Mutating a minibinder against a YceI family protein

The target is a YceI family protein from Bacteroidota.

Target sequence: MNVFLTALIVFFSSTVFSQNYQVTPEESSVHWHAEKVTGEHDGTVGVKLGEIWMKEGKLTGGIVVIDMESIVVTDLQGEWAEKLGRHLKSPDFFGSKEFPTSTLVINKAIHQGKERYKVEATLTIKNISKETKFIANVHESGNEVEATADLVIDRSEFNVRYGSGSFFDDLGDKTIYDDFTLKVTLKAVKTSE

Starting binder, the first reference: QEEDEEDEAEEVERNLAKFIKKLAKRAAKNGDDKALQLLIALLERILARRIERNRQKKKEKKQ

Computed backbone of the complex, before any changes:
Amino acid sequence: MNVFLTALIVFFSSTVFSQNYQVTPEESSVHWHAEKVTGEHDGTVGVKLGEIWMKEGKLTGGIVVIDMESIVVTDLQGEWAEKLGRHLKSPDFFGSKEFPTSTLVINKAIHQGKERYKVEATLTIKNISKETKFIANVHESGNEVEATADLVIDRSEFNVRYGSGSFFDDLGDKTIYDDFTLKVTLKAVKTSE
Amino acid sequence: QEEDEEDEAEEVERNLAKFIKKLAKRAAKNGDDKALQLLIALLERILARRIERNRQKKKEKKQ
């Protein structure tokens, strides 16, 4: 005879399923593109860690931590790529020894239909924080999430001054434009906890 | 509606706090100066957002 007191408390729980996904750095990428009067350069920077927060199948927030010591120039070869890479990590640009990480914290995500979100986030570079907005596409499948976004960043807002017309006069063809772009792909896997 | 937006903002801050707690444990365990730098930056971001939220609430009350 079964004497289980089944306290079947049928909560019509509005149990809201919140899920966290841990970013997989080695499967994620950030490609940067920058222009100057006389040309352009491309490269990568590594993701260090991060999380994507989902609720009922929708993006709600997240954090991405970028390894600023991992900046690589990919459109040049050999000594030239190494020289530019060292310069980008120097105090002239990102000062990656003093500021080894940059962060983006998603504060709000507004679903726009399909996989598209309007994201409001705080971007911190060189310990300077600025609010930014961008479009992200977020695809959830099984235990995985893929998020993509293109960002345009004005480096002068973060005190990145070398070659900048916002800080120096009469640069002429030595001018490096302040806007640079990022093409971001984040891969993340559901956490067990 | 405004209650829903406040609930969502609180959820983001709660998840960020959980992330920070994990970083703090790692930093304490390993003595990792880079983890400490990151932790400080994240805490400063939380403080700045709270100050701005309180400023916005004051503006709404003065309407």
């Amino acid at each position: 005879m079964n004497v289980f007191l089944t306290a079947l408390i049928v909560f019509f729980s509005s149990t809201v399923f919140s899920q966290n996904y841990q970013v997989t750095p080695e499967e994620s990428s950030v490609h940067w593109h920058a222009e100057k009067v006389t040309g352009e350069h491309d490269g990568t920077v590594g993701v260090k860690l991060g999380e994507i927060w989902m609720k009922e199948g929708k993006l709600t927030g997240g954090i991405v931590v970028i390894d600023m010591e991992s900046i690589v120039v990919t459109d040049l070869q050999g000594e030239w790529a190494e020289k530019l890479g060292r310069h980008l990590k120097s105090p002239d640009f990102f000062g990656s020894k003093e500021f080894p990480t940059s962060t983006l914290v998603i504060n709000k995500a507004i679903h726009q239909g399909k996989e598209r979100y309007k994201v409001e986030a705080t971007l911190t570079i060189k310990n300077i924080s600025k609010e930014t907005k961008f479009i992200a596409n977020v695809h959830e499948s099984g235990n995985e999430v893929e998020a993509t976004a293109d960002l345009v960043i004005d480096r002068s807002e973060f005190n990145v001054r070398y070659g900048s017309g916002s800080f120096f006069d009469d640069l002429g063809d030595k001018t490096i434009y302040d806007d640079f772009t990022l093409k971001v792909t984040l891969k993340a896997v559901k956490t067990s906890e | 509606q405004e209650e829903d937006e406040e609930d969502e903002a609180e959820e983001v801050e709660r998840n960020l706090a959980k992330f920070i707690k994990k970083l703090a444990k790692r930093a304490a365990k390993n003595g990792d100066d880079k983890a400490l730098q990151l932790l400080i930056a994240l805490l400063e971001r939380i403080l700045a957002r709270r100050i701005e939220r309180n400023r916005q609430k004051k503006k709404e009350k003065k309407q």

All structures and binding effects here are predicted by computation, not measured in a laboratory.

Q: Weaker or stronger: the binder with L23V?

A: Neither, by prediction, so the reference stays. In the binder's first helix, leucine and the smaller valine both merely graze target L49, leaving little to gain or lose.

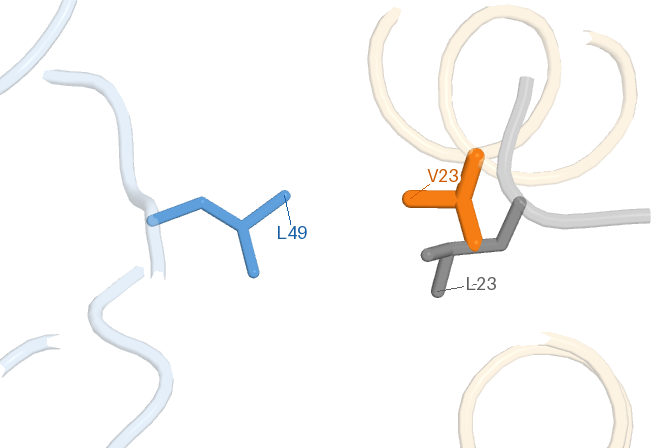
L23V near target L49, with the old side chain gray, the new one orange and target residues blue. Here and below, any dashes link polar atoms that lie close in one sampled model; the text follows the consensus of the predictions, so the two can differ.

Q: Would the binder bind better or worse after I46V?

A: Better, as modelled, and this design becomes the reference. The mutation trims a carbon from a second-helix side chain. Neither residue touches the target consistently, so the contacts do not explain the gain.

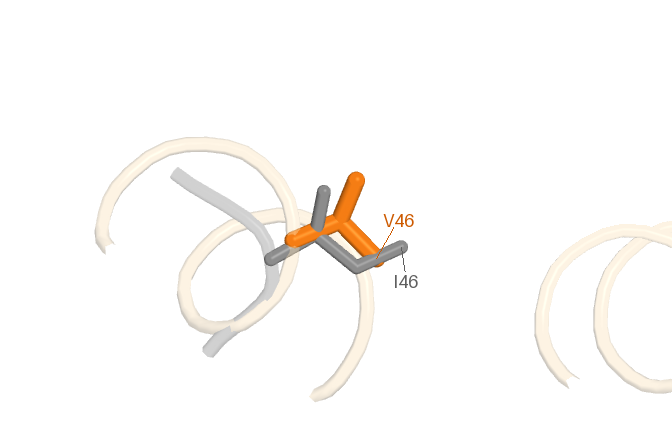
I46V, with no target residue close enough to draw.

Q: True or false: E11D + L38G + L42M strengthens binding to the target.

A: False; predicted binding gets far weaker. The binder's shorter D11 keeps the salt bridge to target K55 but loses the hydrogen bond to target S18. Binder M42 still rests on target I63, while G38 gives up target V65, and binder Q37 and R45 also lose contacts. Glycine may both leave a gap and loosen the helix, but no single mutation can be blamed.

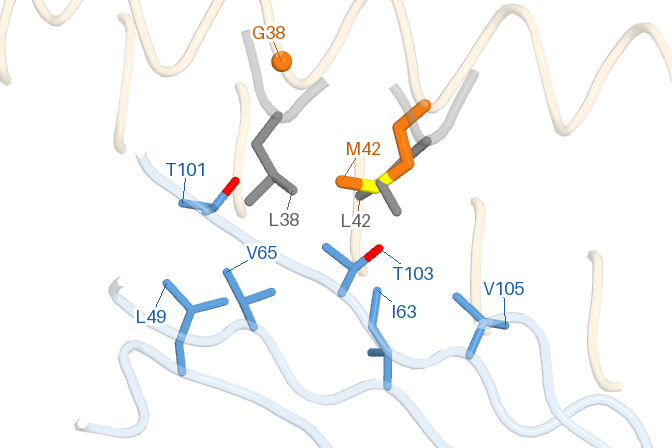
L42M + L38G, with target residues including I63, V65 and T103.

Q: Weaker or stronger: the binder with N15D?

A: Far weaker, in the prediction. Binder N15 lies against target W53, and with aspartate the binder cannot be placed reliably. The side chains are similar in size, suggesting that a negative charge is costly beside this aromatic ring.

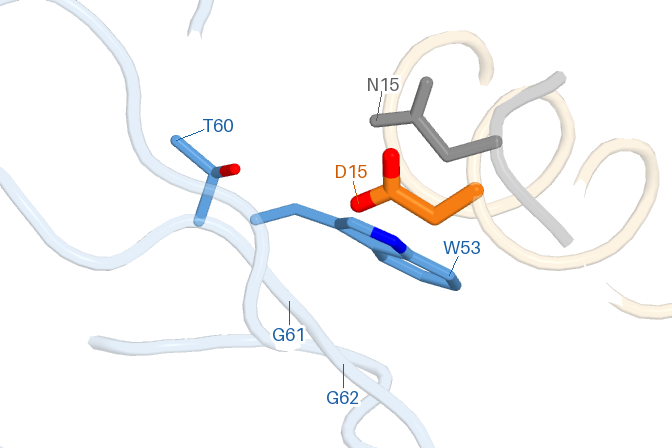
N15D laid onto the reference pose, near target W53, T60, G61 and G62.

Q: Would the binder bind better or worse after L16D?

A: Much worse, the modelling suggests. Binder L16 also leans on target W53, whereas aspartate finds no lasting partner and the binder sits differently. A short, charged side chain is probably a poor substitute for hydrophobic packing.

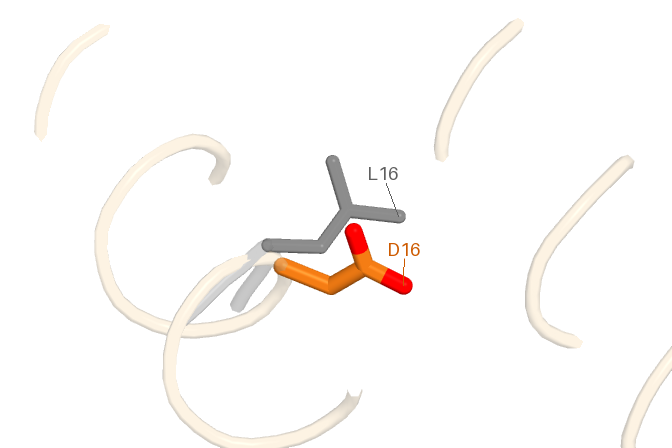
L16D, with the old binder laid onto the new pose and no target residue near enough to draw.

Q: True or false: N15R + L16D + F19I strengthens binding.

A: False; computed binding gets weaker. In the reference, binder N15 and L16 meet target W53, and the binder's F19 ring spans target L49, E51 and I63. The mutant adopts another pose in which none of the replacements holds a contact. Their separate effects are unclear, though L16D is already harmful alone.

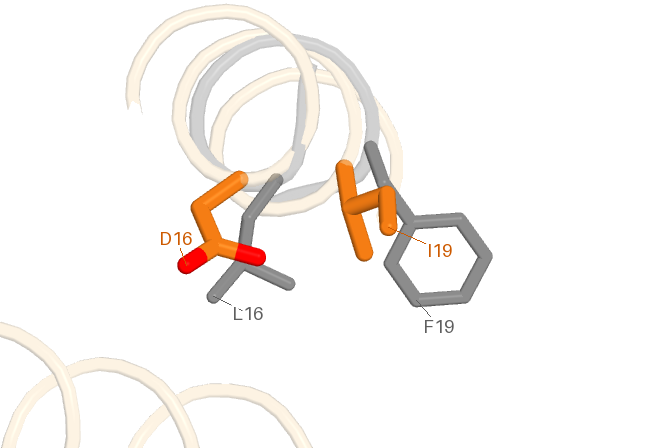
F19I + L16D, with the old binder laid onto the new pose and no target residue within drawing range.

Q: Weaker or stronger: the binder with N15I?

A: Weaker, as predicted. Isoleucine might seem a natural partner for target W53, yet that contact disappears and the binder docks differently. Since aspartate also does poorly, asparagine's combination of shape and neutral polarity may be what suits this spot.

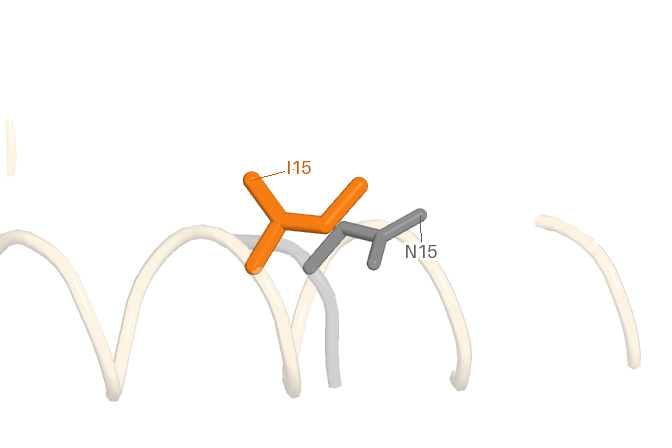
N15I, with the old binder laid onto the new pose and no target residue close enough to show.

Q: Would the binder bind better or worse after Q37R?

A: Far worse, by computation. Binder Q37, in the second helix, touches P100 in a target loop. With arginine no dependable pose emerges, so any role for its extra length or charge is conjecture.

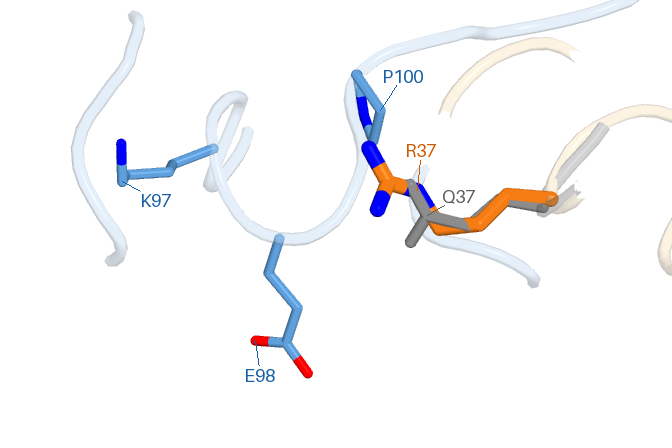
Q37R laid onto the reference pose, near target K97, E98 and P100.

Q: True or false: V12Q strengthens binding.

A: False; binding is expected to be much weaker. Binder V12 sits against target N107. Glutamine instead hydrogen-bonds to the backbone of target T60 and N107, but binder R49 loses its packing on target N107 and its salt bridge to target E131. The new hydrogen bonds seem to come at the other helix's expense.

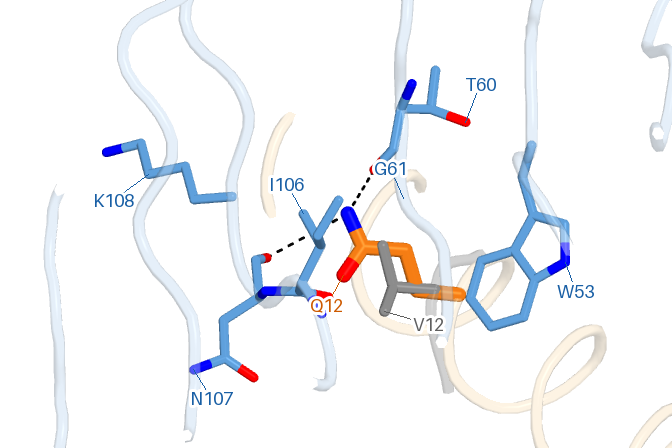
V12Q, with target residues including W53, T60 and N107.

Q: Weaker or stronger: the binder with K22R + A35V + L42Q?

A: Far stronger, by prediction, and all three mutations join I46V in the reference. Binder R22 preserves the salt bridge to target E51, and V35 reaches target P100, which alanine did not hold. Binder Q42 trades leucine's contact with target I63 for a hydrogen bond to target T103 and packing on target T124, a plausible match of an amide to polar threonines.

The pose shifts too. Binder L38, L39 and L43 settle on target P100, V65 and I63 respectively, while binder V12 and K34 lose contacts. The credit belongs to the combination.

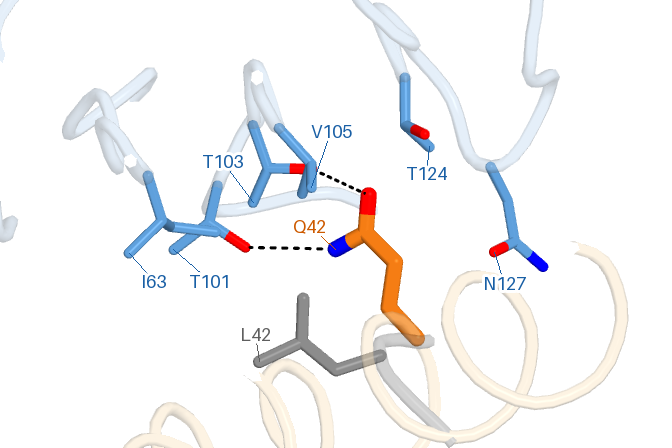
L42Q, with target residues including I63, T103 and T124.

Q: Would this new reference bind better or worse after Q37R?

A: Worse, according to the model. Neither glutamine nor arginine now has a stable contact there, and binder L23 even gains packing on target L49. The contacts leave the decline unexplained.

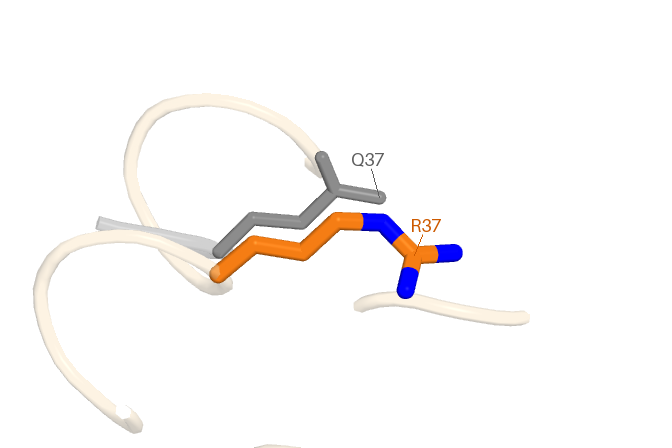
Q37R, with no target residue near enough to appear.

Q: True or false: E5P + E11K + R22E strengthens binding.

A: False; predicted binding drops sharply. Binder E5, E11 and R22 form salt bridges with target K108, K55 and E51 respectively. The mutations remove the first charge and reverse the others, and no trustworthy pose remains. Repulsion between like charges is a likely contributor, and proline may disturb the helix.

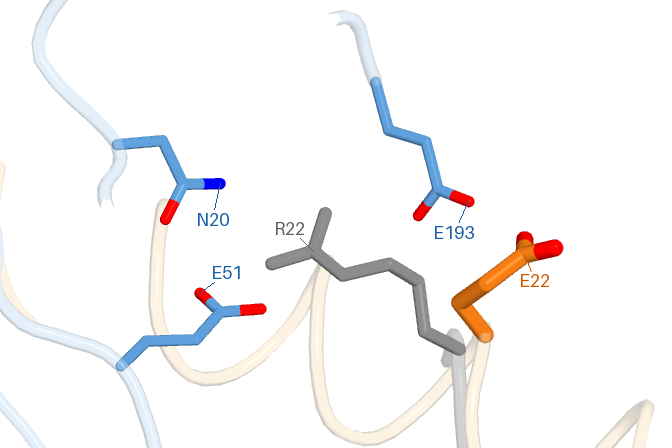
R22E laid onto the reference pose, near target N20, E51 and E193.

Q: Weaker or stronger: the binder with V12D + L39F + L43I?

A: Much weaker, as computed. In the reference, binder V12 skims the target around W53 and N107, L39 meets target V65, and L43 meets target I63 and T103. The mutant's placement is uncertain. The added charge, the bulkier ring or the altered branching could each spoil the fit.

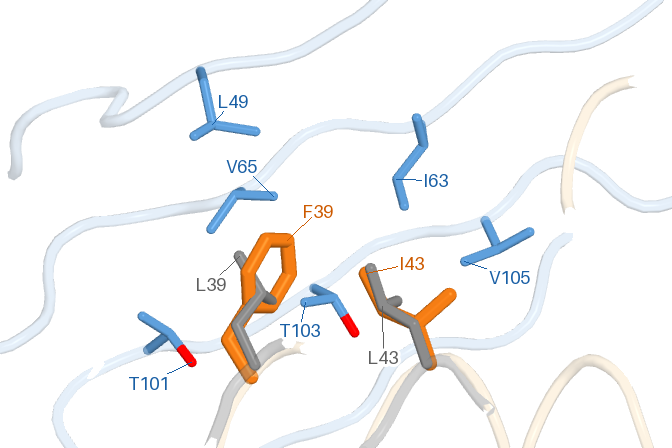
L39F + L43I, with target residues including I63, V65 and T103.

Q: Would the binder bind better or worse after F19L?

A: Neither; it is predicted to be similar, and the reference keeps F19. That ring covers target L49, G50, E51 and I63. Leucine retains only target I63, while binder V12 gains target W53. A smaller hydrophobic side chain apparently suffices.

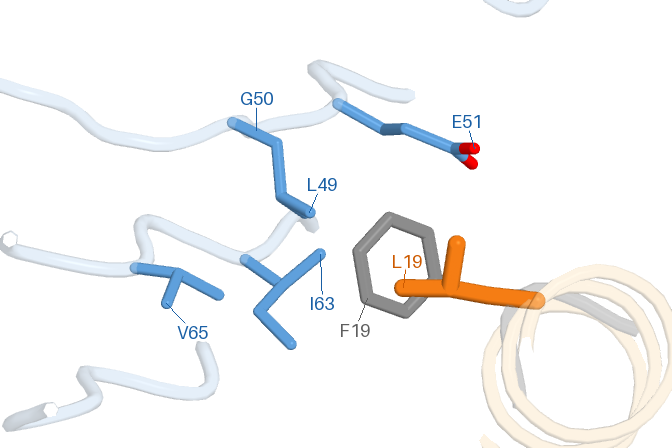
F19L, with target L49, G50, E51, I63 and V65.

Q: True or false: R22Y strengthens binding.

A: False; modelled binding is essentially unchanged, so R22 stays. Tyrosine gives up the salt bridge to target E51 and only brushes the target's Q22, while binder L23 gains target L49. The bridge seems dispensable, so its loss alone is unlikely to explain the result of E5P + E11K + R22E.

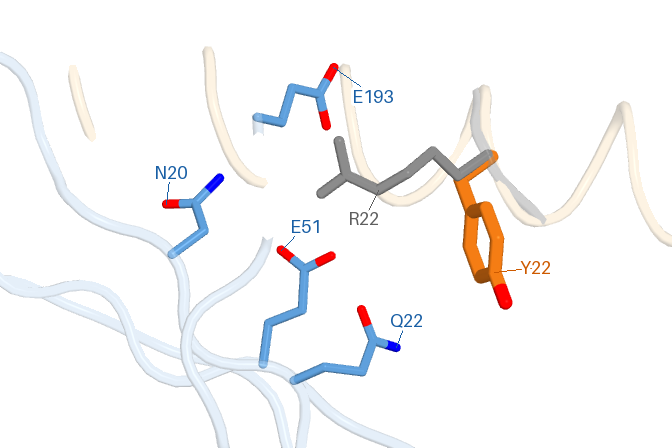
R22Y, with target N20, Q22, E51 and E193.

Q: Weaker or stronger: the binder with R50L?

A: Stronger, in the prediction, and the mutation is kept. Binder R50, in the second helix, both packs against and hydrogen-bonds to target N107; leucine keeps just the packing. Binder V12 regains target N107 and binder R49 reaches target S129, although binder L43 leaves target I63. Perhaps the shorter, neutral side chain lets its neighbours settle enough to outweigh the lost hydrogen bonds.

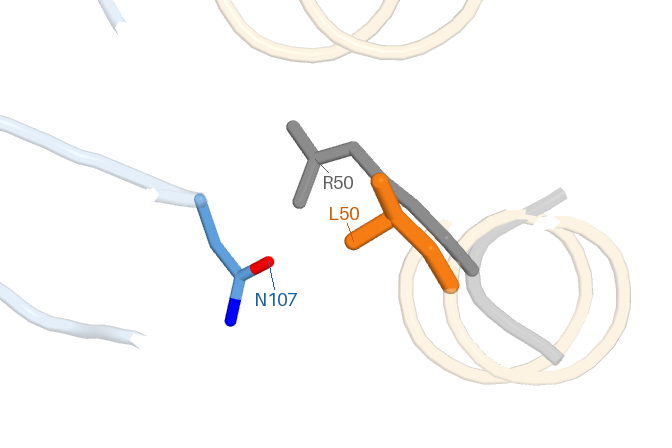
R50L beside target N107.

The best design carries K22R + A35V + L42Q + I46V + R50L and is predicted to bind far better than the starting binder.

Final sequence: QEEDEEDEAEEVERNLAKFIKRLAKRAAKNGDDKVLQLLIAQLERVLARLIERNRQKKKEKKQ

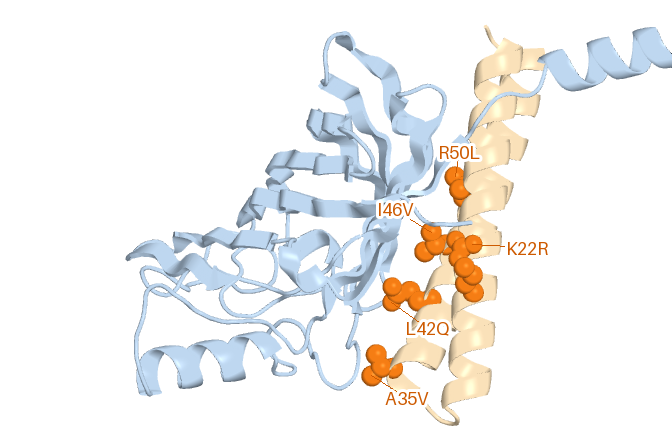
The final complex, with the target pale blue, the binder pale orange and side chains that differ from the start as orange spheres.

The predictions favor two helices laid across the target's strands, with hydrophobic packing supported by polar contacts. On the binder's first helix, they favor a small nonpolar V12 by target N107, a neutral N15 against target W53, a hydrophobic L16 by target V105, and phenylalanine or leucine at position 19 over target I63. Acidic binder residues 5 and 11 pair with target K108 and K55, while position 22 accepts arginine or tyrosine.

On the second helix, the favored design puts aliphatic side chains at positions 35 and 38 against target P100, at 39 against target V65, at 43 against target T103, at 46 against target V105 and T122, and at 50 against target N107. Among them, binder Q42 hydrogen-bonds to target T103 and binder R45 to target N127, while binder R49 and R53 pair with target E131.

In the binder, the predictions argue against aspartate at 15 or 16, isoleucine at 15, glutamine at 12 and arginine at 37. Glycine at 38, charge reversals on the first helix and changes to L39 and L43 are also suspect, though seen only in combinations. An added hydrogen bond is best judged by what happens to the contacts around it.